# Nanobody design against a Uma2 family endonuclease

The target is a Uma2 family endonuclease from a Paludibacteraceae bacterium, possibly a single domain of it.

Target sequence: MGLLDNYSGIGMCPRPKWQHQNVIVRFICRAAVELQQQGLLLLSEATVTDDWEDLAPDLVVFSPDMEPLCIIEITTHAQCNTIIRKCYELMERFPEAEYFVYDYERQTLYQYDGENDEWLSSSEYILVSKYLNKAMMEYLQN

Starting nanobody, numbered sequentially along the chain rather than by an antibody scheme: QVQLVETGGGLVQPGGSLRLSCTASGFTFSNEFMTWYRQAPGKQRELVAVIGGDGSLTNYTDSVRGRFTISRDNTKNMVYLQMNSLKPEDTAVYYCNVYLSSSWGQGTQVTVSS

Predicted structure:
């Protein structure tokens, strides 16, 4: 399947847009020390396992034993459905992880609620990760 | 099994106050983020407030920020929502829950009407 999104395939992946990379850098700058103080590892664009060809979300918080705990994808409105499909693929393997999708064009955050089988969405400072001490939007928004 | 019982709802005039309470059981209460949601007739349930396990993190939706205060008492397994400066648009059934849980209680009705 030749997906045209920014993260399809190995080797010749399209470069992410500046705005996308800026969100990733901002999240790292705001969250990494807080996560490290809990013994957690924040990586960007790392595969979910030690297989170099595995799926690589934009941001992953890992436990000390390298289990994915929180997966964050950064997207545009146009790519949002493709990114949500990637999240469902990851959920089959890591159902206990937290899943966030951030649409930086609309400044809207989505969080998967597995027990209710729905995506919560908000542009406000209300959605949280259990691993962070502020609303998730505080780490992502300009 | 998670059980949640909401109390404290009622009829109040605009500008009034109410305090909601939630008794929680069936899980390690201090480990969980707790929430209040509300659902007005014909609308989707919305997350109103969240509080972290030790109470130090609190966040609110914009429409209630500055008017509502979520708090918890881990010794009694209780969550509270202090609602001040109530408006007609705050009319809804209010539910407490564990963050992202499907274990809903019956809720408590809040009606703000002159």
């Amino acid at each position: 399947m030749g997906l045209l999104d920014n993260y399809s395939g190995i080797g010749m992946c399209p470069r992410p847009k500046w705005q996308h990379q800026n969100v990733i850098v901002r999240f790292i700058c705001r969250a990494a020390v807080e996560l490290q103080q809990q013994g957690l590892l924040l990586l960007s664009e790392a595969t979910v396992t030690d297989d170099w060809e595995d799926l690589a979300p934009d941001l992953v918080v890992f436990s000390p034993d390298m289990e994915p705990l929180c997966i964050i994808e950064i997207t545009t409105h146009a790519q949002c459905n493709t990114i949500i499909r990637k999240c469902y693929e990851l959920m089959e393997r890591f159902p206990e992880a937290e899943y966030f999708v951030y649409d930086y064009e609309r400044q809207t955050l989505y969080q998967y609620d597995g027990e209710n089988d729905e995506w919560l969405s908000s542009s406000e400072y209300i959605l949280v990760s259990k691993y962070l001490n502020k609303a998730m939007m505080e780490y992502l928004q300009n | 099994q998670v059980q949640l019982v909401e109390t404290g709802g009622g009829l109040v005039q605009p500008g009034g106050s109410l305090r909601l309470s939630c008794t929680a059981s069936g899980f390690t209460f201090s480990n969980e983020f707790m929430t209040w949601y509300r659902q007005a007739p014909g609308k989707q349930r919305e997350l109103v407030a969240v509080i972290g396990g030790d109470g130090s993190l609190t966040n609110y939706t914009d429409s209630v920020r500055g008017r509502f205060t979520i708090s918890r008492d881990n010794t009694k397994n209780m969550v509270y929502l202090q609602m001040n400066s109530l408006k007609p648009e705050d009319t809804a059934v209010y539910y407490c829950n564990v963050y992202l849980s499907s274990s809903w209680g019956q809720g408590t009705q809040v009606t703000v009407s002159s």

Nothing here has been tested at the bench: all structures and all changes in binding are computed predictions.

## CDR3 and the target surface beneath it

The first step, S101E in the nanobody's CDR3, ranks far lower than the starting design. Ser101 hydrogen bonds through its side chain to the target's Glu115 and through its backbone to the target's Asn116. With glutamate in its place, no reliable complex can be modelled. The replacement brings a longer, negatively charged side chain next to an acidic residue, so crowding and repulsion may both contribute.

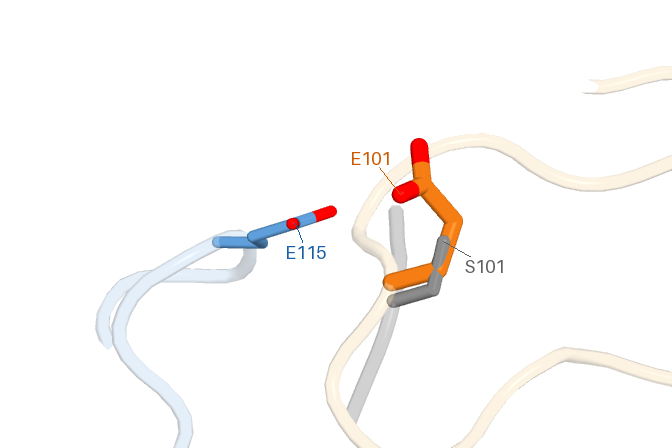
S101E laid onto the parent's pose beside the target's Glu115, with the old side chain in gray, the new one in orange and target residues in blue. Throughout, dashed lines are the polar contacts of just the one model drawn; the text counts only contacts that most of the models share.

Y99W, also in CDR3, is predicted to diminish binding sharply. Tyr99 lies against the target's Gln111 and Val128, and it hydrogen bonds to both the Gln111 side chain and the Val128 backbone. The tryptophan variant has no dependable binding pose. Tryptophan remains aromatic, but it is wider and lacks the terminal hydroxyl, so it probably cannot reproduce this combination of fit and bonding.

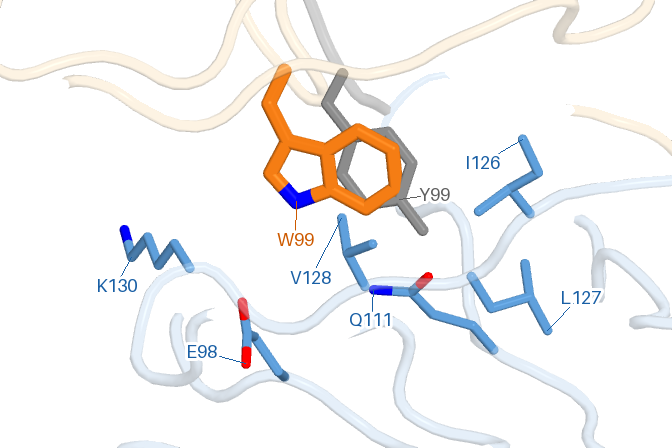
Y99W with nearby target residues, including Gln111, Leu127 and Val128.

## CDR2 and its neighbours in the complex

With V50P in CDR2, the design ranks far lower. The nanobody's Val50 makes a hydrophobic contact with the target's Val128, whereas the proline variant cannot be placed on the target with confidence. Proline is also small and nonpolar, but it restricts the backbone and has no amide hydrogen. It may disturb the local structure that presents this side chain.

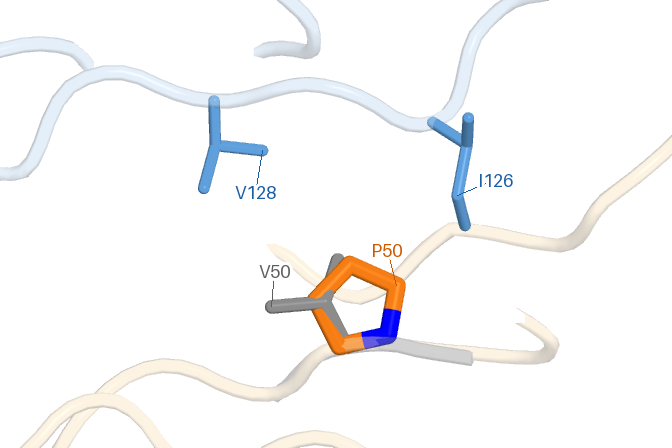
V50P laid onto the parent's pose, with the target's Ile126 and Val128.

The CDR2 replacement N59G ranks higher. Asn59 rests against the target's Ile126 and Ala135, while glycine only grazes Tyr125 and Ile126. The gains appear at neighbouring nanobody residues: Leu57 now reaches the target's Val128, and framework residue Tyr60 forms a backbone-to-backbone hydrogen bond with the target's Tyr125. A hydrogen bond from Thr61 to the target's Glu124 is lost.

Removing the side chain plausibly lets this stretch of the nanobody settle closer to the target. A residue can make contacts of its own and still stand in the way of a better fit. N59G is kept, and this variant becomes the parent sequence.

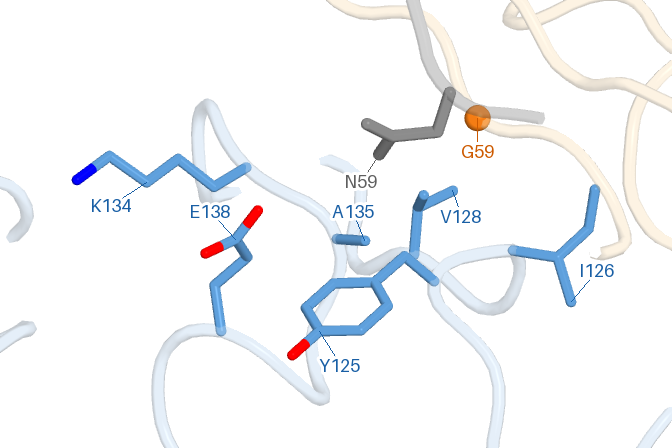
N59G among target residues that include Tyr125, Ile126 and Ala135.

Back in CDR3, L100F is predicted to diminish binding greatly. In the parent sequence, Leu100 touches the target's Gln111 and Asp113. Phenylalanine retains these partners and adds Tyr112 and Leu120, while the nanobody's Thr61 comes up against the target's Glu124. However, the nanobody's Ser102 loses its backbone hydrogen bond and its close packing with the target's Glu115. The larger ring may shift the loop, gaining surface at one position at the expense of a well-aligned polar contact nearby.

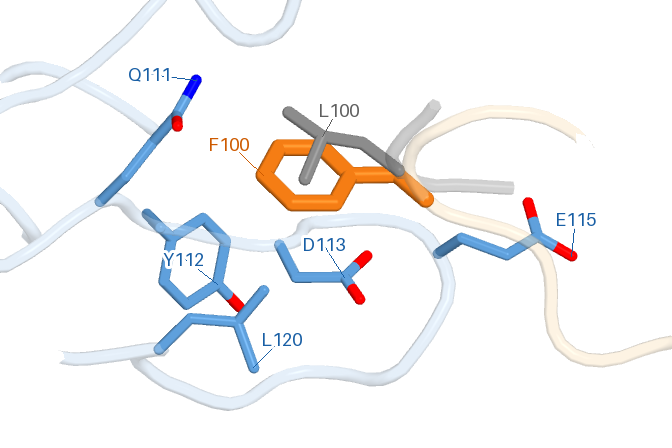
L100F with the target's Gln111, Tyr112, Asp113, Glu115 and Leu120.

V50F also ranks far below the parent sequence. The nanobody's Val50 now sits against both Ile126 and Val128 of the target, and substituting phenylalanine leaves no trustworthy model of the complex. The patch is hydrophobic, but the ring is probably too bulky for the space. Together with the proline result, this suggests that the position needs a particular shape as well as a nonpolar side chain.

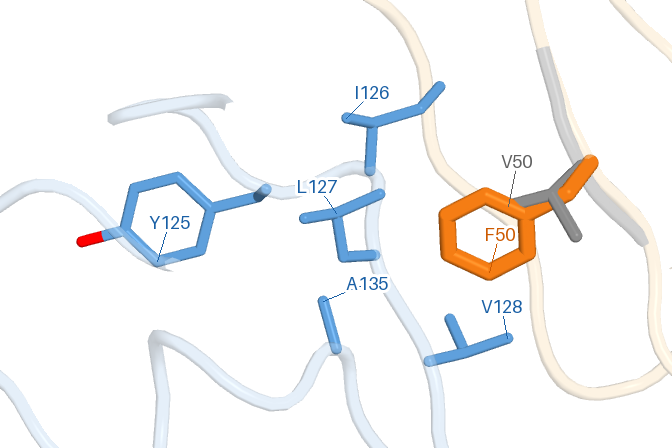
V50F laid onto the parent's pose, near the target's Ile126, Leu127 and Val128.

Y99P, in CDR3, is predicted to diminish binding severely. No credible pose emerges to replace the one in which Tyr99 bridges the target's Gln111 and Val128. Proline has neither the reach nor the hydroxyl to make that bridge, and it may also bend the loop away from its original path.

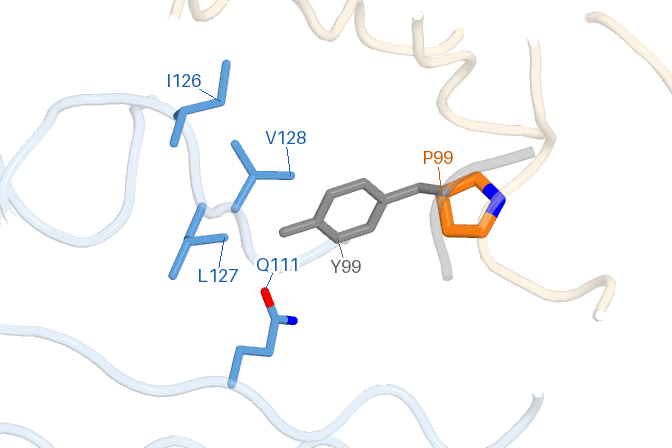
Y99P laid onto the parent's pose, near the target's Gln111 and Val128.

The next step, L57P in CDR2, is predicted to boost binding. Proline touches the same target residues as leucine: Val128, Asn133 and Lys134. Elsewhere in the nanobody, Phe33 gains contact with the target's Ser129, Thr61 recovers its hydrogen bond to Glu124, and Arg65 bonds to the backbone of Tyr125. Ser102 gives up its close packing with the target's Glu115.

Because the partners of position 57 are unchanged, the benefit may come from proline holding CDR2 in a shape that suits the surrounding contacts. The contrast with V50P shows how much the effect of proline depends on its location. The parent sequence now carries N59G/L57P.

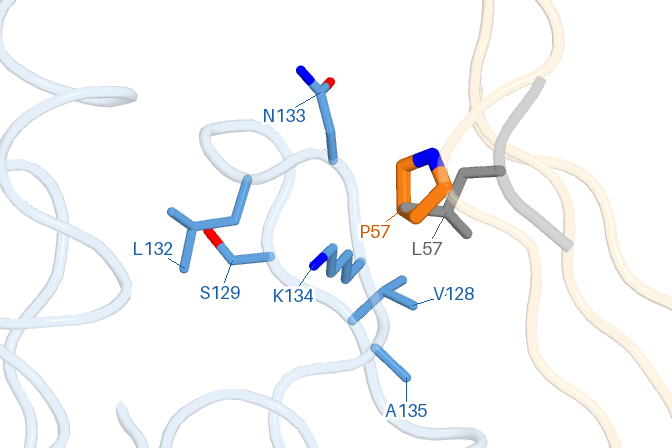
L57P with nearby target residues, including Val128, Asn133 and Lys134.

G59A ranks about level with this parent sequence. Glycine only brushes the target's Tyr125 and Ile126, whereas alanine's methyl group makes firmer contact with Ile126. In exchange, the nanobody loses the contacts of Phe33 with Ser129 and of Pro57 with Val128, along with the backbone bond from Tyr60 to Tyr125. These changes may roughly cancel, so that bond alone is unlikely to explain the earlier gain from N59G. Glycine stays.

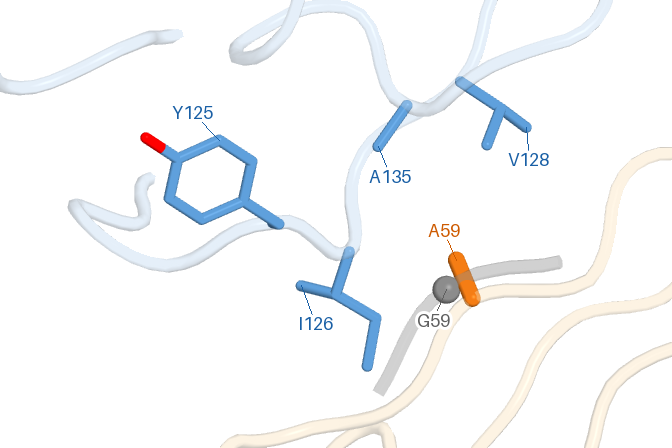
G59A with the target's Tyr125, Ile126, Val128 and Ala135.

## The CDR3 loop along Asp113 to Asn116 of the target

L100G ranks far lower. In the current parent sequence, Leu100 lies against the target's Asp113 and Leu120, and without its side chain the modelled complex becomes unreliable. Glycine removes hydrophobic surface and makes the loop more flexible. Since the larger phenylalanine also fares poorly, an intermediate size seems to suit this position.

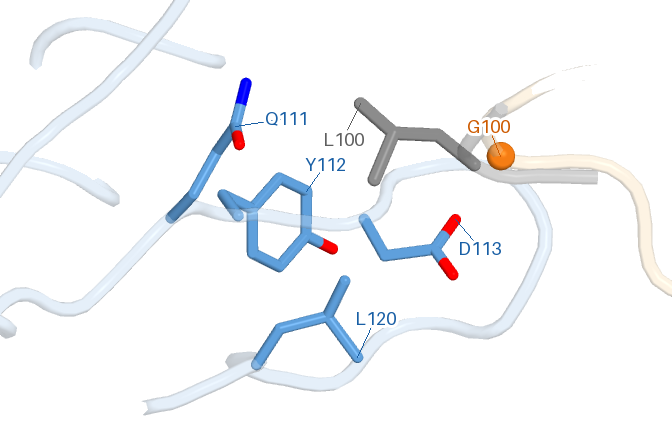
L100G laid onto the parent's pose, with the target's Gln111, Tyr112, Asp113 and Leu120.

A large drop in rank follows S101D. At this stage, the nanobody's Ser101 hydrogen bonds only through its backbone, to the target's Asn116. Aspartate could in principle keep that bond, yet the variant has no well-defined pose. As with glutamate, added bulk and a negative charge near the target's Glu115 are plausible burdens.

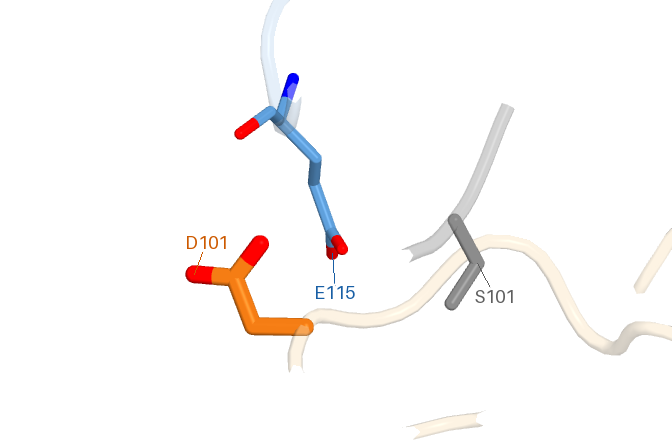
S101D laid onto the parent's pose, beside the target's Glu115.

S101G is likewise predicted to diminish binding greatly. The parent's backbone bond to the target's Asn116 again gives way to an uncertain complex. Glycine adds neither charge nor bulk, so those properties cannot be the whole story at this position. Serine may help hold the loop in shape, although its contacts with the target do not establish this.

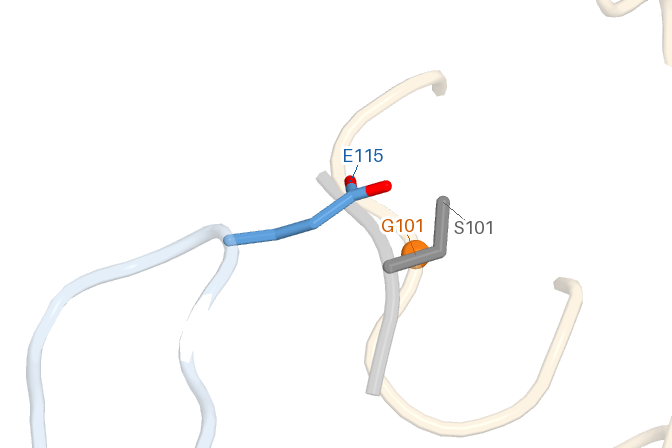
S101G laid onto the parent's pose, beside the target's Glu115.

## The rim and centre of the interface

S56N, in CDR2, leaves the rank essentially unchanged. Serine and asparagine each make only glancing contact with the target's Asn133, and no other contacts change. The position appears to lie at the rim, where exchanging one small polar residue for another matters little. The parent sequence keeps Ser56.

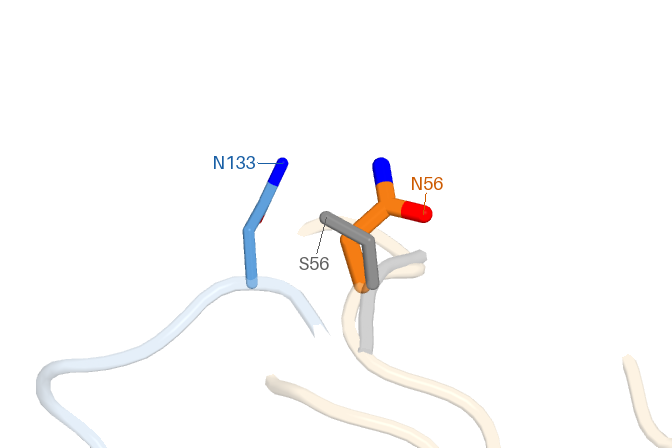
S56N beside the target's Asn133.

Y99F, in CDR3, ranks far lower than the parent sequence, and its placement on the target is uncertain. This replacement is informative because it removes only the hydroxyl. The ring that lies against the target's Gln111 and Val128 is preserved, but the side chain can no longer hydrogen bond to either. The result points to those bonds as a major part of tyrosine's contribution.

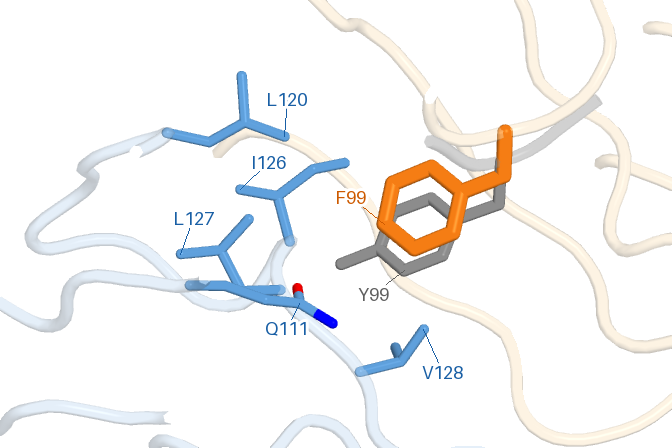
Y99F with nearby target residues, including Gln111, Leu120 and Val128.

With Y99T, predicted binding is again greatly diminished, and no convincing pose is found. Threonine offers a hydroxyl, but holds it close to the nanobody's backbone. It probably cannot reach the target's Gln111 and Val128 as tyrosine does, and it has no ring to lay against them.

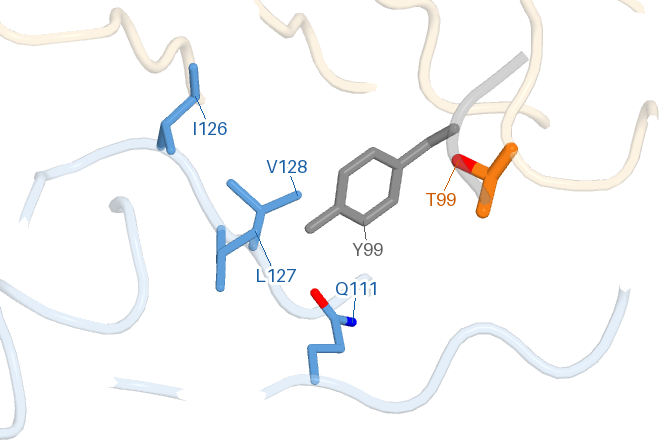
Y99T laid onto the parent's pose, near the target's Gln111 and Val128.

The CDR1 replacement F33Y ranks lower. Phe33 covers the target's Val128, Ser129 and Lys130. Tyrosine keeps the contacts with Val128 and Lys130 and adds a hydrogen bond to the Lys130 backbone, but loses Ser129. The new bond may not repay the cost of shifting the ring and taking a hydroxyl out of water. The same group that seems so valuable at position 99 is thus unhelpful here.

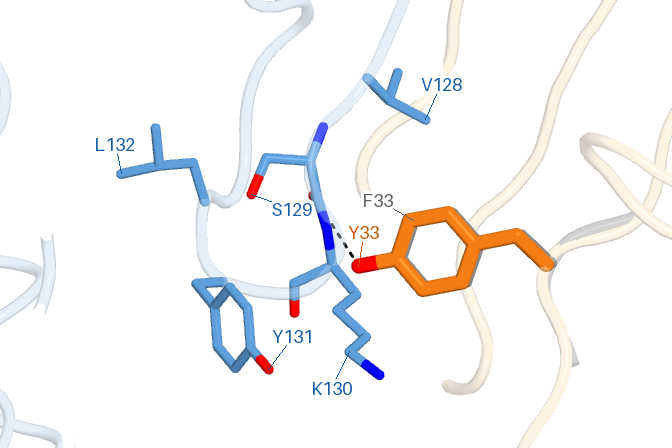
F33Y with nearby target residues, including Val128, Ser129 and Lys130.

In CDR3, S101N is predicted to diminish binding steeply. Where serine's backbone bonds to the target's Asn116, asparagine only skims Glu115 and Asn116. The nanobody's Ser102 also loses its backbone and side-chain hydrogen bonds to Glu115, and a new contact between its Arg65 and the target's Tyr125 does not compensate. Asparagine is neutral, so the explanation that best fits all the variants here is that serine supports a precise loop geometry.

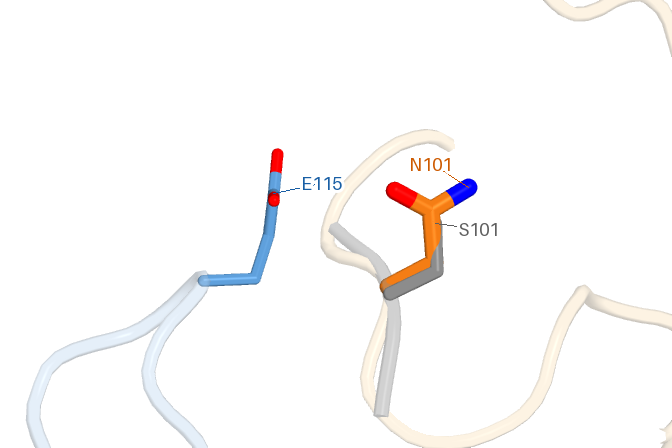
S101N beside the target's Glu115.

Y99L ranks far lower too, with no secure model of the bound state. Leucine supplies a hydrophobic side chain that could suit the target's Val128, but it cannot make tyrosine's hydrogen bonds to Gln111 and the Val128 backbone. Every replacement tried at this position is consistent with a need for a hydroxyl held at the end of a flat ring.

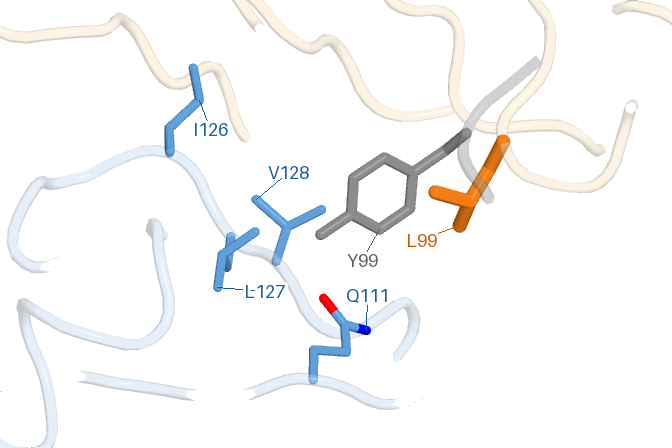
Y99L laid onto the parent's pose, near the target's Gln111 and Val128.

## The whole interface

The best design carries N59G/L57P. It ranks far higher than the starting nanobody, and its interface is predicted with confidence.

Final sequence: QVQLVETGGGLVQPGGSLRLSCTASGFTFSNEFMTWYRQAPGKQRELVAVIGGDGSPTGYTDSVRGRFTISRDNTKNMVYLQMNSLKPEDTAVYYCNVYLSSSWGQGTQVTVSS

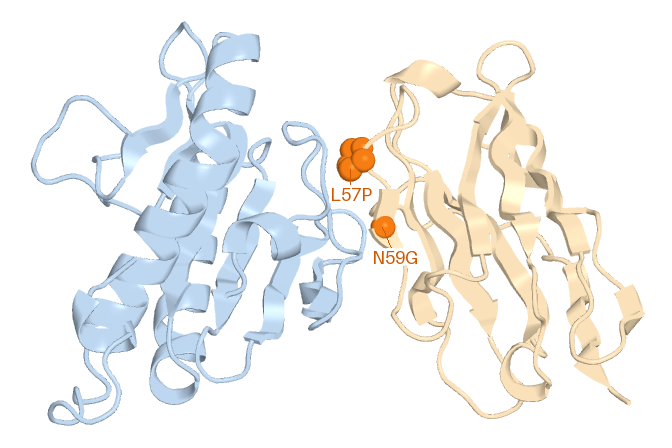
The final complex, with the target in pale blue, the nanobody in pale orange and the changed residues Pro57 and Gly59 as orange spheres.

The predictions favor a binder that surrounds the target's Val128 and Ile126 with well-fitted nonpolar groups: phenylalanine at position 33, valine at 50 and proline at 57, supported by the framework's Leu47, which was never varied. They favor a very small residue at 59, with glycine and alanine about equal, while position 56 accepts serine or asparagine. Framework residues Tyr60, Thr61, Asp62 and Arg65, also untested, add hydrogen bonds to the target's Glu124 and Tyr125.

In CDR3, the predictions favor tyrosine at 99 to bridge the target's Gln111 and Val128, leucine at 100 against Asp113 and Leu120, and serine at 101, with the loop placed so that Ser102 can bond to Glu115. They disfavor the other residues tried at 99 to 101, proline or a bulky ring at 50, and an added hydroxyl at 33. On this surface, the predicted gains come from adjusting CDR2 while leaving the CDR3 sequence intact.